A tyrosine lay on a helix near the start of the target, one turn from a methionine, in a site bordered by charged side chains. The target was the MI domain of the pre-mRNA-splicing factor Cwc22 from Aspergillus fumigatus, and the binder was a nanobody of 124 residues.

Target sequence: NLRRTIYLTIMSSIDFEECCHKLMKISLPPGLEPELPSMIIECCSQERTYSKFYGLIGERFAKINRLWSDLFEAAFAKYYDTIHRYETNRLRNIARFFGHMLSTDAIGWHVMSVIHL

Starting nanobody: EVQVVESGGGLVQPGGSLRLSCAASGFPSSLIIEAIAWYRQAPGNQHERVAIILYDGSTKYRDSVKGRFTISRDNAKNTGYLQMNSLKSEDTAVYYCATGLTDRDDFSDFRRYWGQGTQVTVSS

Predicted complex (target, then binder):
């Protein structure tokens, strides 16, 4: 189970360097690449408070390969579309995660165009 | 409803010891605690992972606590423990237990649950 493998990797890593190293070794079947950003964000959302651990992981992946930056940008739109389903704490964590990604140029600011005022 | 309760915090002098407990209850037998982790947060700092133990017993420790802290778990009691020895003033923090629950047979629905925290104060 790919999601379980990603989960255990994230939860068994003490810092973001170890986590990134281990995540990069996971064999992702073609078409399942979105599972990695999805699990990173989901685990982040379930933290007691936001941890830079998650932003640093996302940034590292997005900056190595445009595949990852594109997938994180797509995840931004998906989470924005479902924003009403999250309790306040989870929403704060997700918002801070994407704030880190934007402020470090790991993903492009054009993702803000999905926000309809 | 799932409950996570920490206990064992207190005031101790440098070099002393404390044992923290983390008991989880209120969930059906179809779920297991995949991971138990202890985090800590001192004022002005982000919370940080201190120690992790997985269902299979494997462990991981932050370098600053290796050799001094030992995490363990009793799967039958759904309880985790953190033995803290040789405590230092920099270990002062609120310690939180996190339990990651997931389906016993597949990984379709995972959820983390957090305790309220227990204060550990190391002061001369």
């Amino acid at each position: 189970n790919l999601r379980r493998t990603i989960y255990l990797t994230i939860m068994s890593s003490i810092d973001f360097e170890e986590c990134c190293h281990k995540l990069m070794k996971i064999s992702l079947p073609p078409g399942l690449e979105p599972e990695l950003p999805s699990m990173i964000i989901e685990c982040c959302s379930q933290e007691r408070t936001y941890s830079k651990f998650y932003g640093l992981i996302g940034e590292r992946f997005a900056k190595i390969n445009r595949l990852w930056s594109d997938l994180f940008e797509a995840a931004f739109a998906k989470y924005y579309d479902t924003i009403h389903r999250y309790e306040t704490n989870r929403l704060r964590n997700i918002a801070r995660f994407f704030g880190h990604m934007l402020s470090t140029d790991a993903i492009g600011w054009h993702v803000m165009s999905v926000i309809h005022l | 409803e799932v409950q996570v309760v920490e206990s064992g915090g207190g005031l101790v002098q440098p070099g002393g010891s404390l044992r923290l407990s983390c008991a989880a209850s209120g969930f059906p037998s179809s779920l297991i605690i995949e991971a138990i982790a202890w985090y800590r947060q001192a004022p002005g700092n982000q919370h940080e992972r201190v120690a992790i133990i997985l269902y299979d017993g494997s462990t991981k420790y932050r370098d600053s606590v290796k050799g001094r802290f030992t995490i363990s778990r009793d799967n039958a009691k759904n309880t985790g423990y953190l033995q803290m020895n040789s405590l230092k003033s920099e270990d002062t923090a609120v310690y939180y237990c996190a339990t990651g629950l997931t389906d016993r047979d597949d990984f379709s629905d995972f959820r983390r649950y957090w305790g309220q925290g227990t204060q550990v104060t190391v002061s001369s």

Residues were numbered sequentially along each chain, without an antibody scheme. Every structure and outcome here came from a computational prediction, and none from an assay.

In the starting model, that tyrosine, target Tyr7, was contacted by binder Glu34 from CDR1 and by Phe107 and Phe110 from CDR3. Glu34 also formed a salt bridge with target Arg4. The methionine, target Met11, lay against binder Arg49, Ile52 and Arg112. The nanobody's framework took part as well, with Gln41, His47, Tyr96 and Trp114 meeting the target loop that runs from Glu47 to Thr49. This design was the first reference, and each candidate was made from, and compared with, the reference of the moment.

## Candidate 1

I32R/L54F/K60S/R112M ranked about level with the reference, which was kept. In CDR2, Phe54 settled against target Leu8, Met11 and Ser12, while Ser60 exchanged the lysine's salt bridge with target Glu18 for a hydrogen bond to the Ser12 backbone. Arg32 in CDR1 brought a positive charge near target Arg4. In CDR3, Met112 gave up the arginine's contacts with target Met11 and Glu47, and binder Tyr39 engaged that glutamate. Gains and losses may have cancelled.

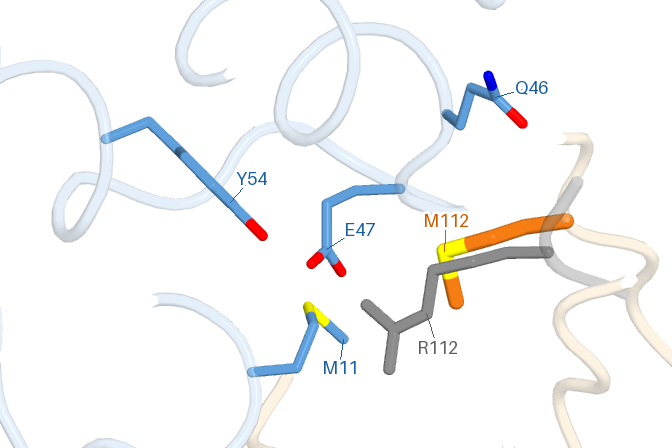
R112M beside target Met11, Gln46, Glu47 and Tyr54, with the old side chain gray, the new one orange and target residues blue. Each close-up shows one of several predicted models, with close polar atoms joined by dashes; the text counts only contacts that most of the models share.

## Candidate 2

L54F alone was predicted to bind more tightly and became the reference. The CDR2 leucine had only grazed target Leu8 and Ser12, whereas the phenylalanine packed against both and reached Met11. The larger, flat ring probably covered this mostly nonpolar helix face better. Nearby, binder Arg49 gained a hydrogen bond to the Met11 backbone, although the framework lost its contacts with target Lys52.

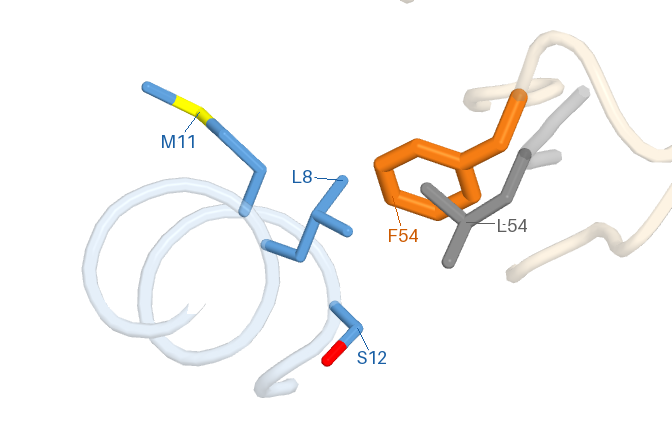
L54F with target Leu8, Met11 and Ser12.

## Candidate 3

With Y55S, predicted affinity was essentially unchanged, and the mutation was not retained. The CDR2 tyrosine had made no lasting contact with the target, and the serine only brushed target Arg4. Unlike its neighbour at position 54, this aromatic ring appeared dispensable.

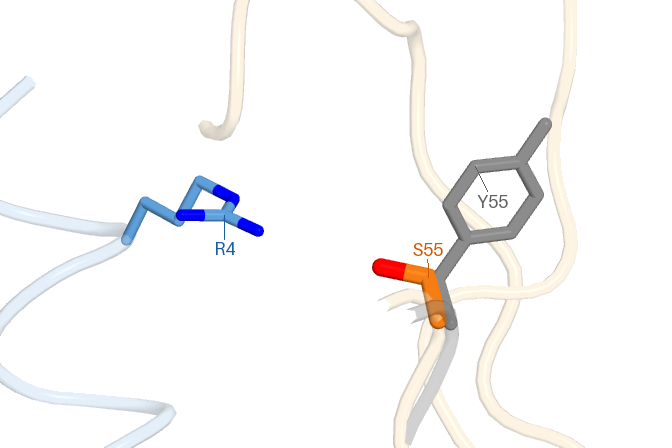
Y55S with target Arg4.

## Candidate 4

E34D/L101I/R104E/R112M was predicted to bind more weakly and was dropped. Asp34 preserved the salt bridge with target Arg4 but, being one carbon shorter than glutamate, no longer lay against Tyr7 and Leu8. In CDR3, Ile101 stayed clear of the target, Glu104 scarcely reached Arg4, and Met112 again gave up target Met11 and Glu47. Reduced packing along the helix was a plausible cause, though no single mutation could be blamed.

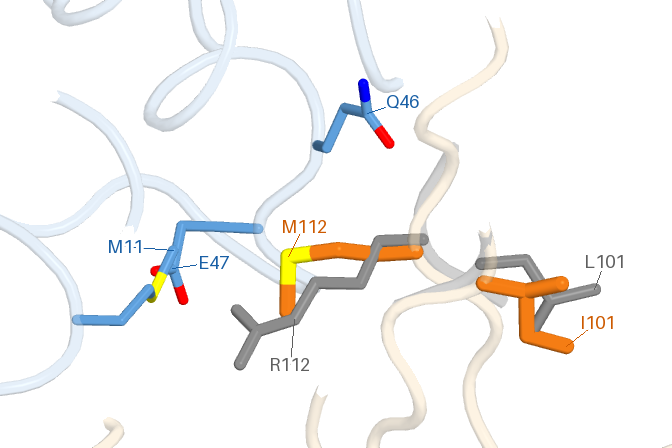
R112M and L101I with target Met11, Gln46 and Glu47.

## Candidate 5

Y55S/T102V/D103P/R112M ranked lower, leaving the reference in place. CDR3 positions 102 and 103 had no persistent target contact before or after, and Ser55 had been neutral alone. Met112 held on to target Gln46 but could not form the salt bridge with Glu47, and binder Glu34 slipped off target Tyr7. The cost could have come from these losses or from a change in the loop's preferred shape.

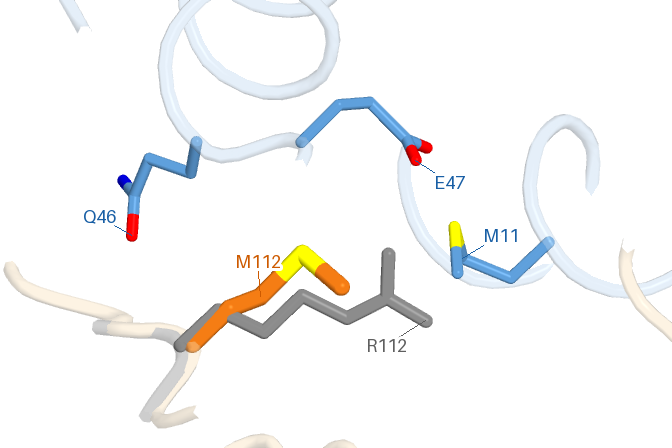
R112M with target Met11, Gln46 and Glu47.

## Candidate 6

Predicted binding was far weaker for F54Y/R111E, which was discarded. The mutations added a hydroxyl to the ring lying on target Leu8, Met11 and Ser12, and reversed a CDR3 charge near target Arg90. The reversal might have looked favorable on paper, but the nanobody could no longer be placed reliably, so no contacts were available to explain the drop or assign it to either mutation.

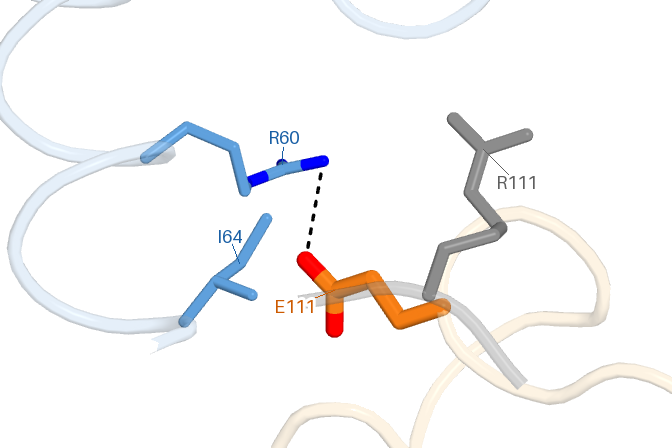
R111E with target Arg60 and Ile64, the old binder superimposed on the new pose.

## Candidate 7

A35G/Y55S/T102V/R112M was predicted to destabilize the complex and was set aside. Position 35 in CDR1 remained at the fringe of target Tyr7, Ser55 grazed Arg4, and Val102 found no steady partner. Met112 shed the contacts with target Met11 and Glu47, with binder Tyr39 taking up the latter, while binder His47 lost its hold on target Arg48. This candidate shared Y55S/T102V/R112M with candidate 5, so the pair could not separate those three mutations.

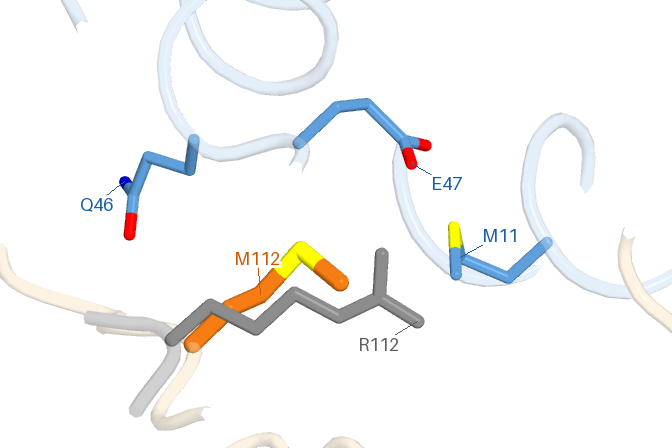
R112M alongside target Met11, Gln46 and Glu47.

## Candidate 8

A35G/K60S/G100T/D103P ranked slightly higher, and all four mutations entered the reference. Where the CDR3 glycine had hardly reached target Tyr7, Thr100 both packed against it and formed a hydrogen bond, as suits a side chain with a methyl and a hydroxyl. Ser60 kept the lysine's contact with target Ser12 and added a hydrogen bond to its backbone. Gly35 and Pro103 made no new contacts. Thr100 and Ser60 were therefore the likelier contributors, but neither was isolated here.

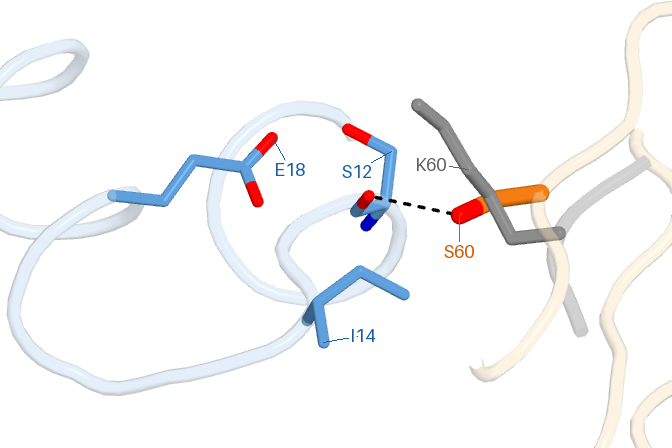
K60S with target Ser12, Ile14 and Glu18.

## Candidate 9

The reversion F54L lowered predicted affinity, so Phe54 stayed. In the reference, the ring spanned target Tyr7, Leu8, Met11 and Ser12, and of these the leucine retained only Leu8. A new salt bridge between binder Arg111 and target Glu87 evidently did not compensate. Single mutations in both directions now supported the value of broad aromatic coverage on this helix.

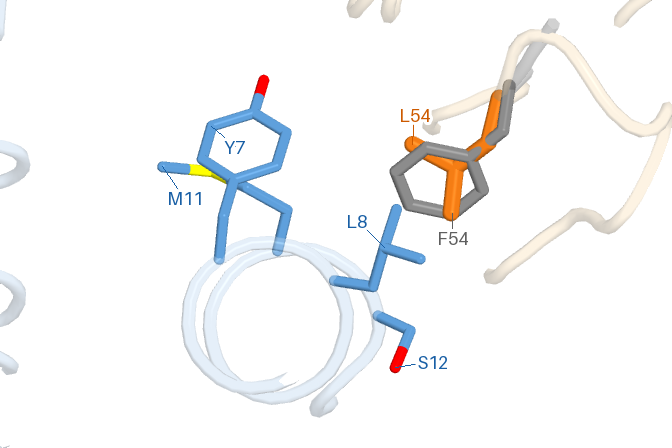
F54L with target Tyr7, Leu8, Met11 and Ser12.

## Candidate 10

Y55R/R112M was predicted to stabilize the complex and became the reference. Arg55 sat near target Arg4, a pairing of like charges that offered no obvious benefit. Met112 kept its packing and backbone hydrogen bond with target Gln46 while losing Met11 and the salt bridge with Glu47. Binder Tyr39, in the framework, packed against that glutamate and hydrogen-bonded to it, and binder Glu34 gained packing on target Arg4.

Replacing the arginine may have given Tyr39 access to the glutamate. However, the same exchange had appeared in candidates 1, 4 and 7 without a net gain, so the accompanying residues seemed to matter.

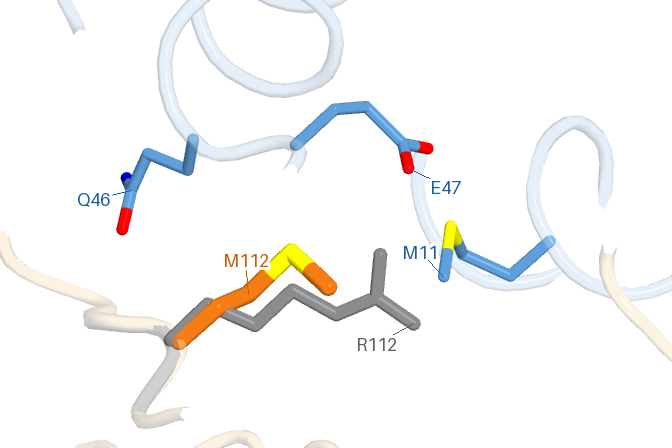
R112M shown with target Met11, Gln46 and Glu47.

## Candidate 11

R55Y left predicted binding about the same, and the reference kept Arg55. Restoring the tyrosine removed the like charge near target Arg4 and supplied no steady contact in its place. Because this candidate differed from candidate 8 only by R112M, it pointed to Met112 as the main source of the preceding gain, at least in this background.

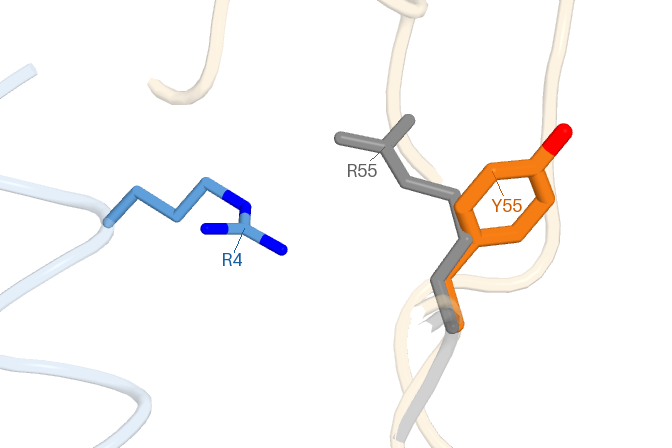
R55Y with target Arg4.

## Candidate 12

F54L/R55Y/T100G/M112R, which restored four starting residues, ranked far lower and was rejected. Leu54 reached only target Leu8, Gly100 lost both interactions with Tyr7, and binder Glu34 also came away from that ring. Arg112 recovered target Met11 and the salt bridge with Glu47, while binder Tyr39 lost its hydrogen bond there. The large drop was consistent with several losses adding up, particularly around target Tyr7.

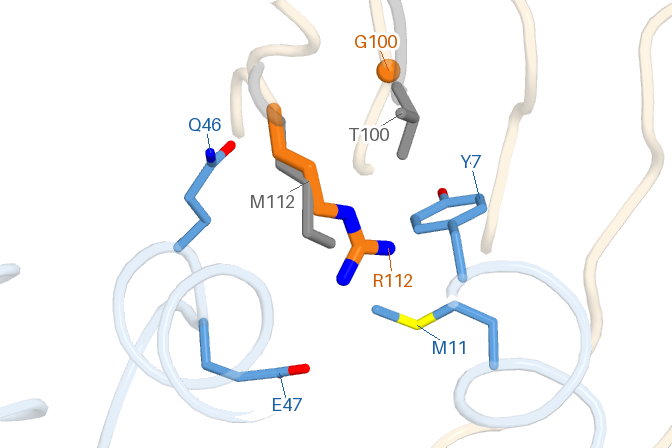
M112R and T100G with target Tyr7, Met11, Gln46 and Glu47.

## Candidate 13

S60D/T100S/F110Y/M112R was predicted to bind much more weakly and was not carried forward. No trustworthy arrangement of the complex emerged, so the new contacts were unknown. In the reference, Phe110 had nestled among target Met39, Glu42, Cys43 and Gln46, where an added hydroxyl might fit poorly. Aspartate at binder position 60 would also lack serine's hydrogen bond donor. Both explanations remained conjecture, with four interface residues changed at once.

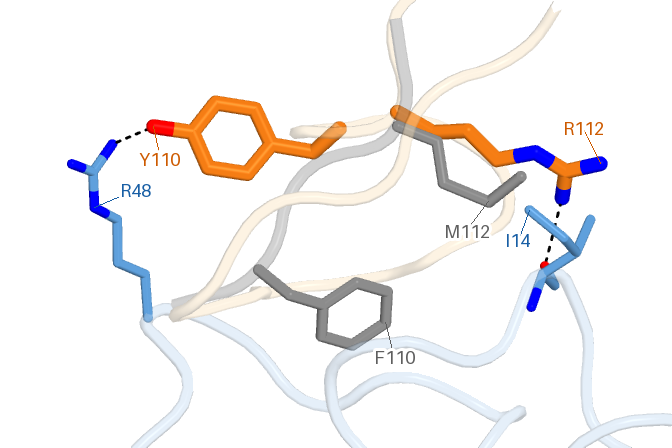
F110Y and M112R with target Ile14 and Arg48, the old binder superimposed on the new pose.

## Candidate 14

Predicted affinity was far lower for F54L/S60D/T100S/F110L, and the reference stood. Leu110 kept the backbone hydrogen bond to target Gln46 but rested on Tyr7, abandoning the packing against Met39, Glu42, Cys43 and Gln46. Leu54 retained only target Leu8, and Asp60 lost the hydrogen bond to the Ser12 backbone. Ser100 still hydrogen-bonded to target Tyr7 but, lacking threonine's methyl, no longer packed against it. Of these mutations, only F54L had been shown to be costly alone.

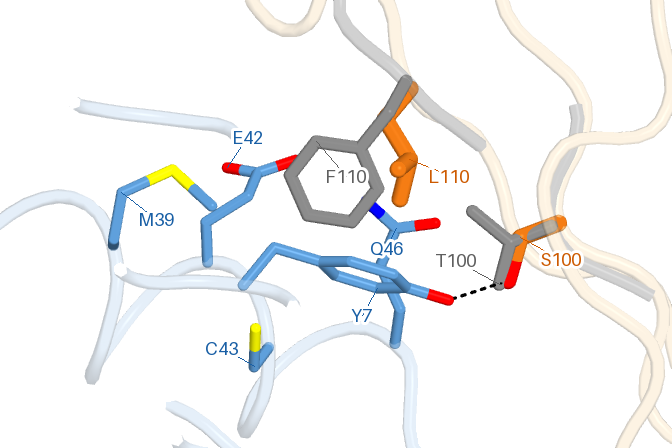
F110L and T100S with target Tyr7, Met39, Glu42, Cys43 and Gln46.

## Candidate 15

R55G/S60K/P103D/R104P ranked on a par with the reference and did not replace it. Lys60 traded the backbone hydrogen bond at target Ser12 for contact with Ile14 and a salt bridge with Glu18. Around target Arg4, Gly55 removed the like charge, Asp103 made glancing contact, and the Pro104 backbone formed a hydrogen bond. Binder Arg49 lost its hydrogen bond to the target Ile10 backbone. These exchanges apparently balanced, suggesting that position 60 had more than one workable solution.

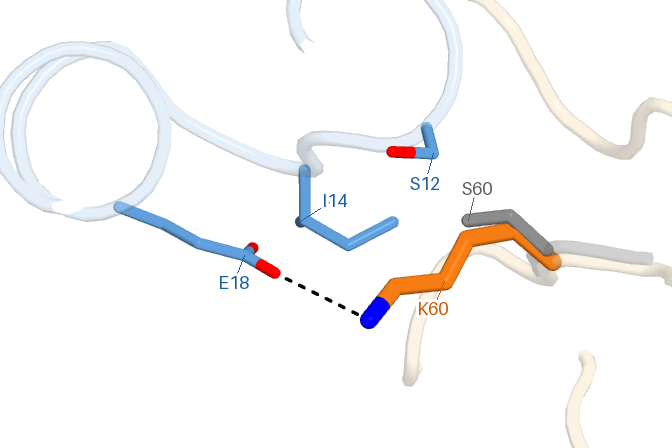
S60K with target Ser12, Ile14 and Glu18.

## Candidate 16

T100M weakened predicted binding, so the threonine was retained. Methionine still lay against target Tyr7 but lost the hydrogen bond, and binder Glu34 stopped packing against target Arg4 and Tyr7. Nonpolar contact alone seemed a poor substitute here, whether because the hydroxyl was missing or because the longer side chain disturbed its neighbours.

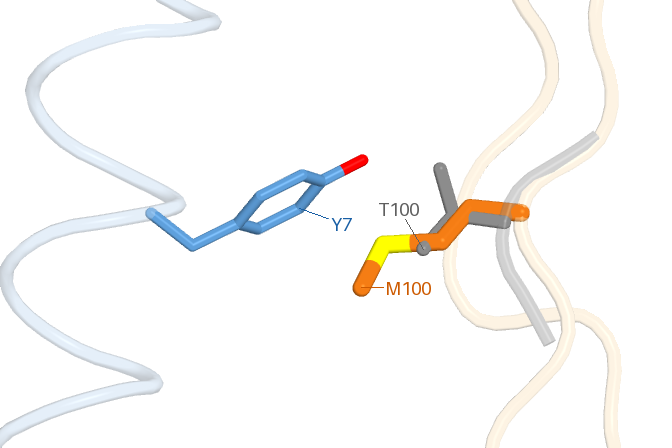
T100M with target Tyr7.

## Candidate 17

R55S made no appreciable difference to predicted affinity and was not adopted. Serine replaced the like charge near target Arg4 with a hydrogen bond, while binder Glu34 lost its packing on that arginine. As with tyrosine and arginine before it, the side chain at position 55 seemed to count for little, even when its contact looked more favorable.

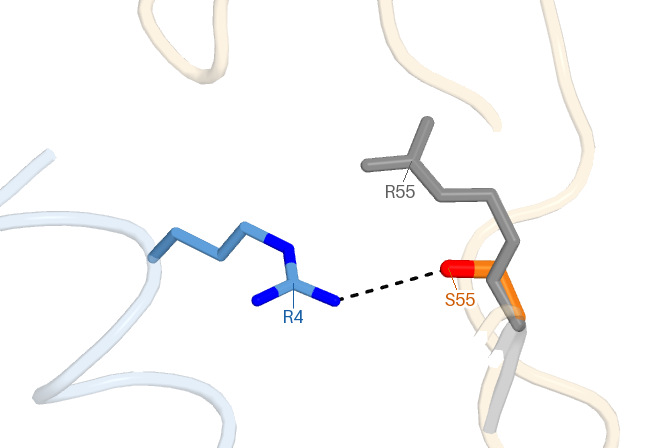
R55S with target Arg4.

## The resulting design and the target's preferences

The best design was candidate 10, which ranked far higher than the starting nanobody and had a confidently predicted interface. It carried A35G/L54F/Y55R/K60S/G100T/D103P/R112M.

Final nanobody: EVQVVESGGGLVQPGGSLRLSCAASGFPSSLIIEGIAWYRQAPGNQHERVAIIFRDGSTSYRDSVKGRFTISRDNAKNTGYLQMNSLKSEDTAVYYCATTLTPRDDFSDFRMYWGQGTQVTVSS

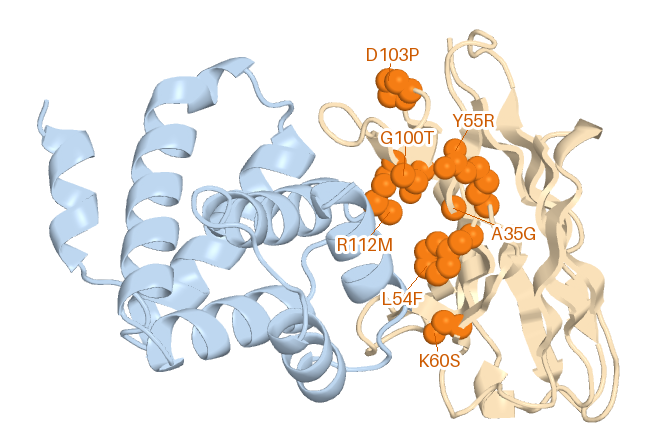
The whole final complex, with the target pale blue, the binder pale orange and the side chains that differ from the start as orange spheres.

The predictions most clearly favored close coverage of the target helix bearing Tyr7, Leu8, Met11 and Ser12. At binder position 54 this meant phenylalanine, whose ring spanned all four. At position 100 it meant threonine, compact and able both to pack against Tyr7 and to hydrogen-bond with it. With those in place, methionine was preferred at 112, resting on target Gln46 while binder Tyr39 engaged Glu47, although it had brought no net gain in earlier combinations.

The rest of the modelled interface relied on residues present from the start: binder Glu34 and Phe107 around target Arg4 and Tyr7, Phe110 against the helix bearing Met39 and Cys43, and Arg49 along the backbone of Ile10, Met11 and Ser13. Binder Gln41, His47, Tyr96 and Trp114 surrounded target Arg48. None of these was mutated alone, so the case for keeping them came mainly from their contacts. There was more freedom at position 55, which accepted tyrosine, arginine or serine, and apparently at 60, where serine and lysine each found partners.

The predictions argued directly against leucine at 54 and methionine at 100. With less certainty, since these changes came only in combinations, they discouraged shortening Glu34, placing aspartate at 60, serine at 100 or valine at 102, reversing the charge of Arg111, adding a hydroxyl to Phe54, and exchanging Phe110 for tyrosine or leucine.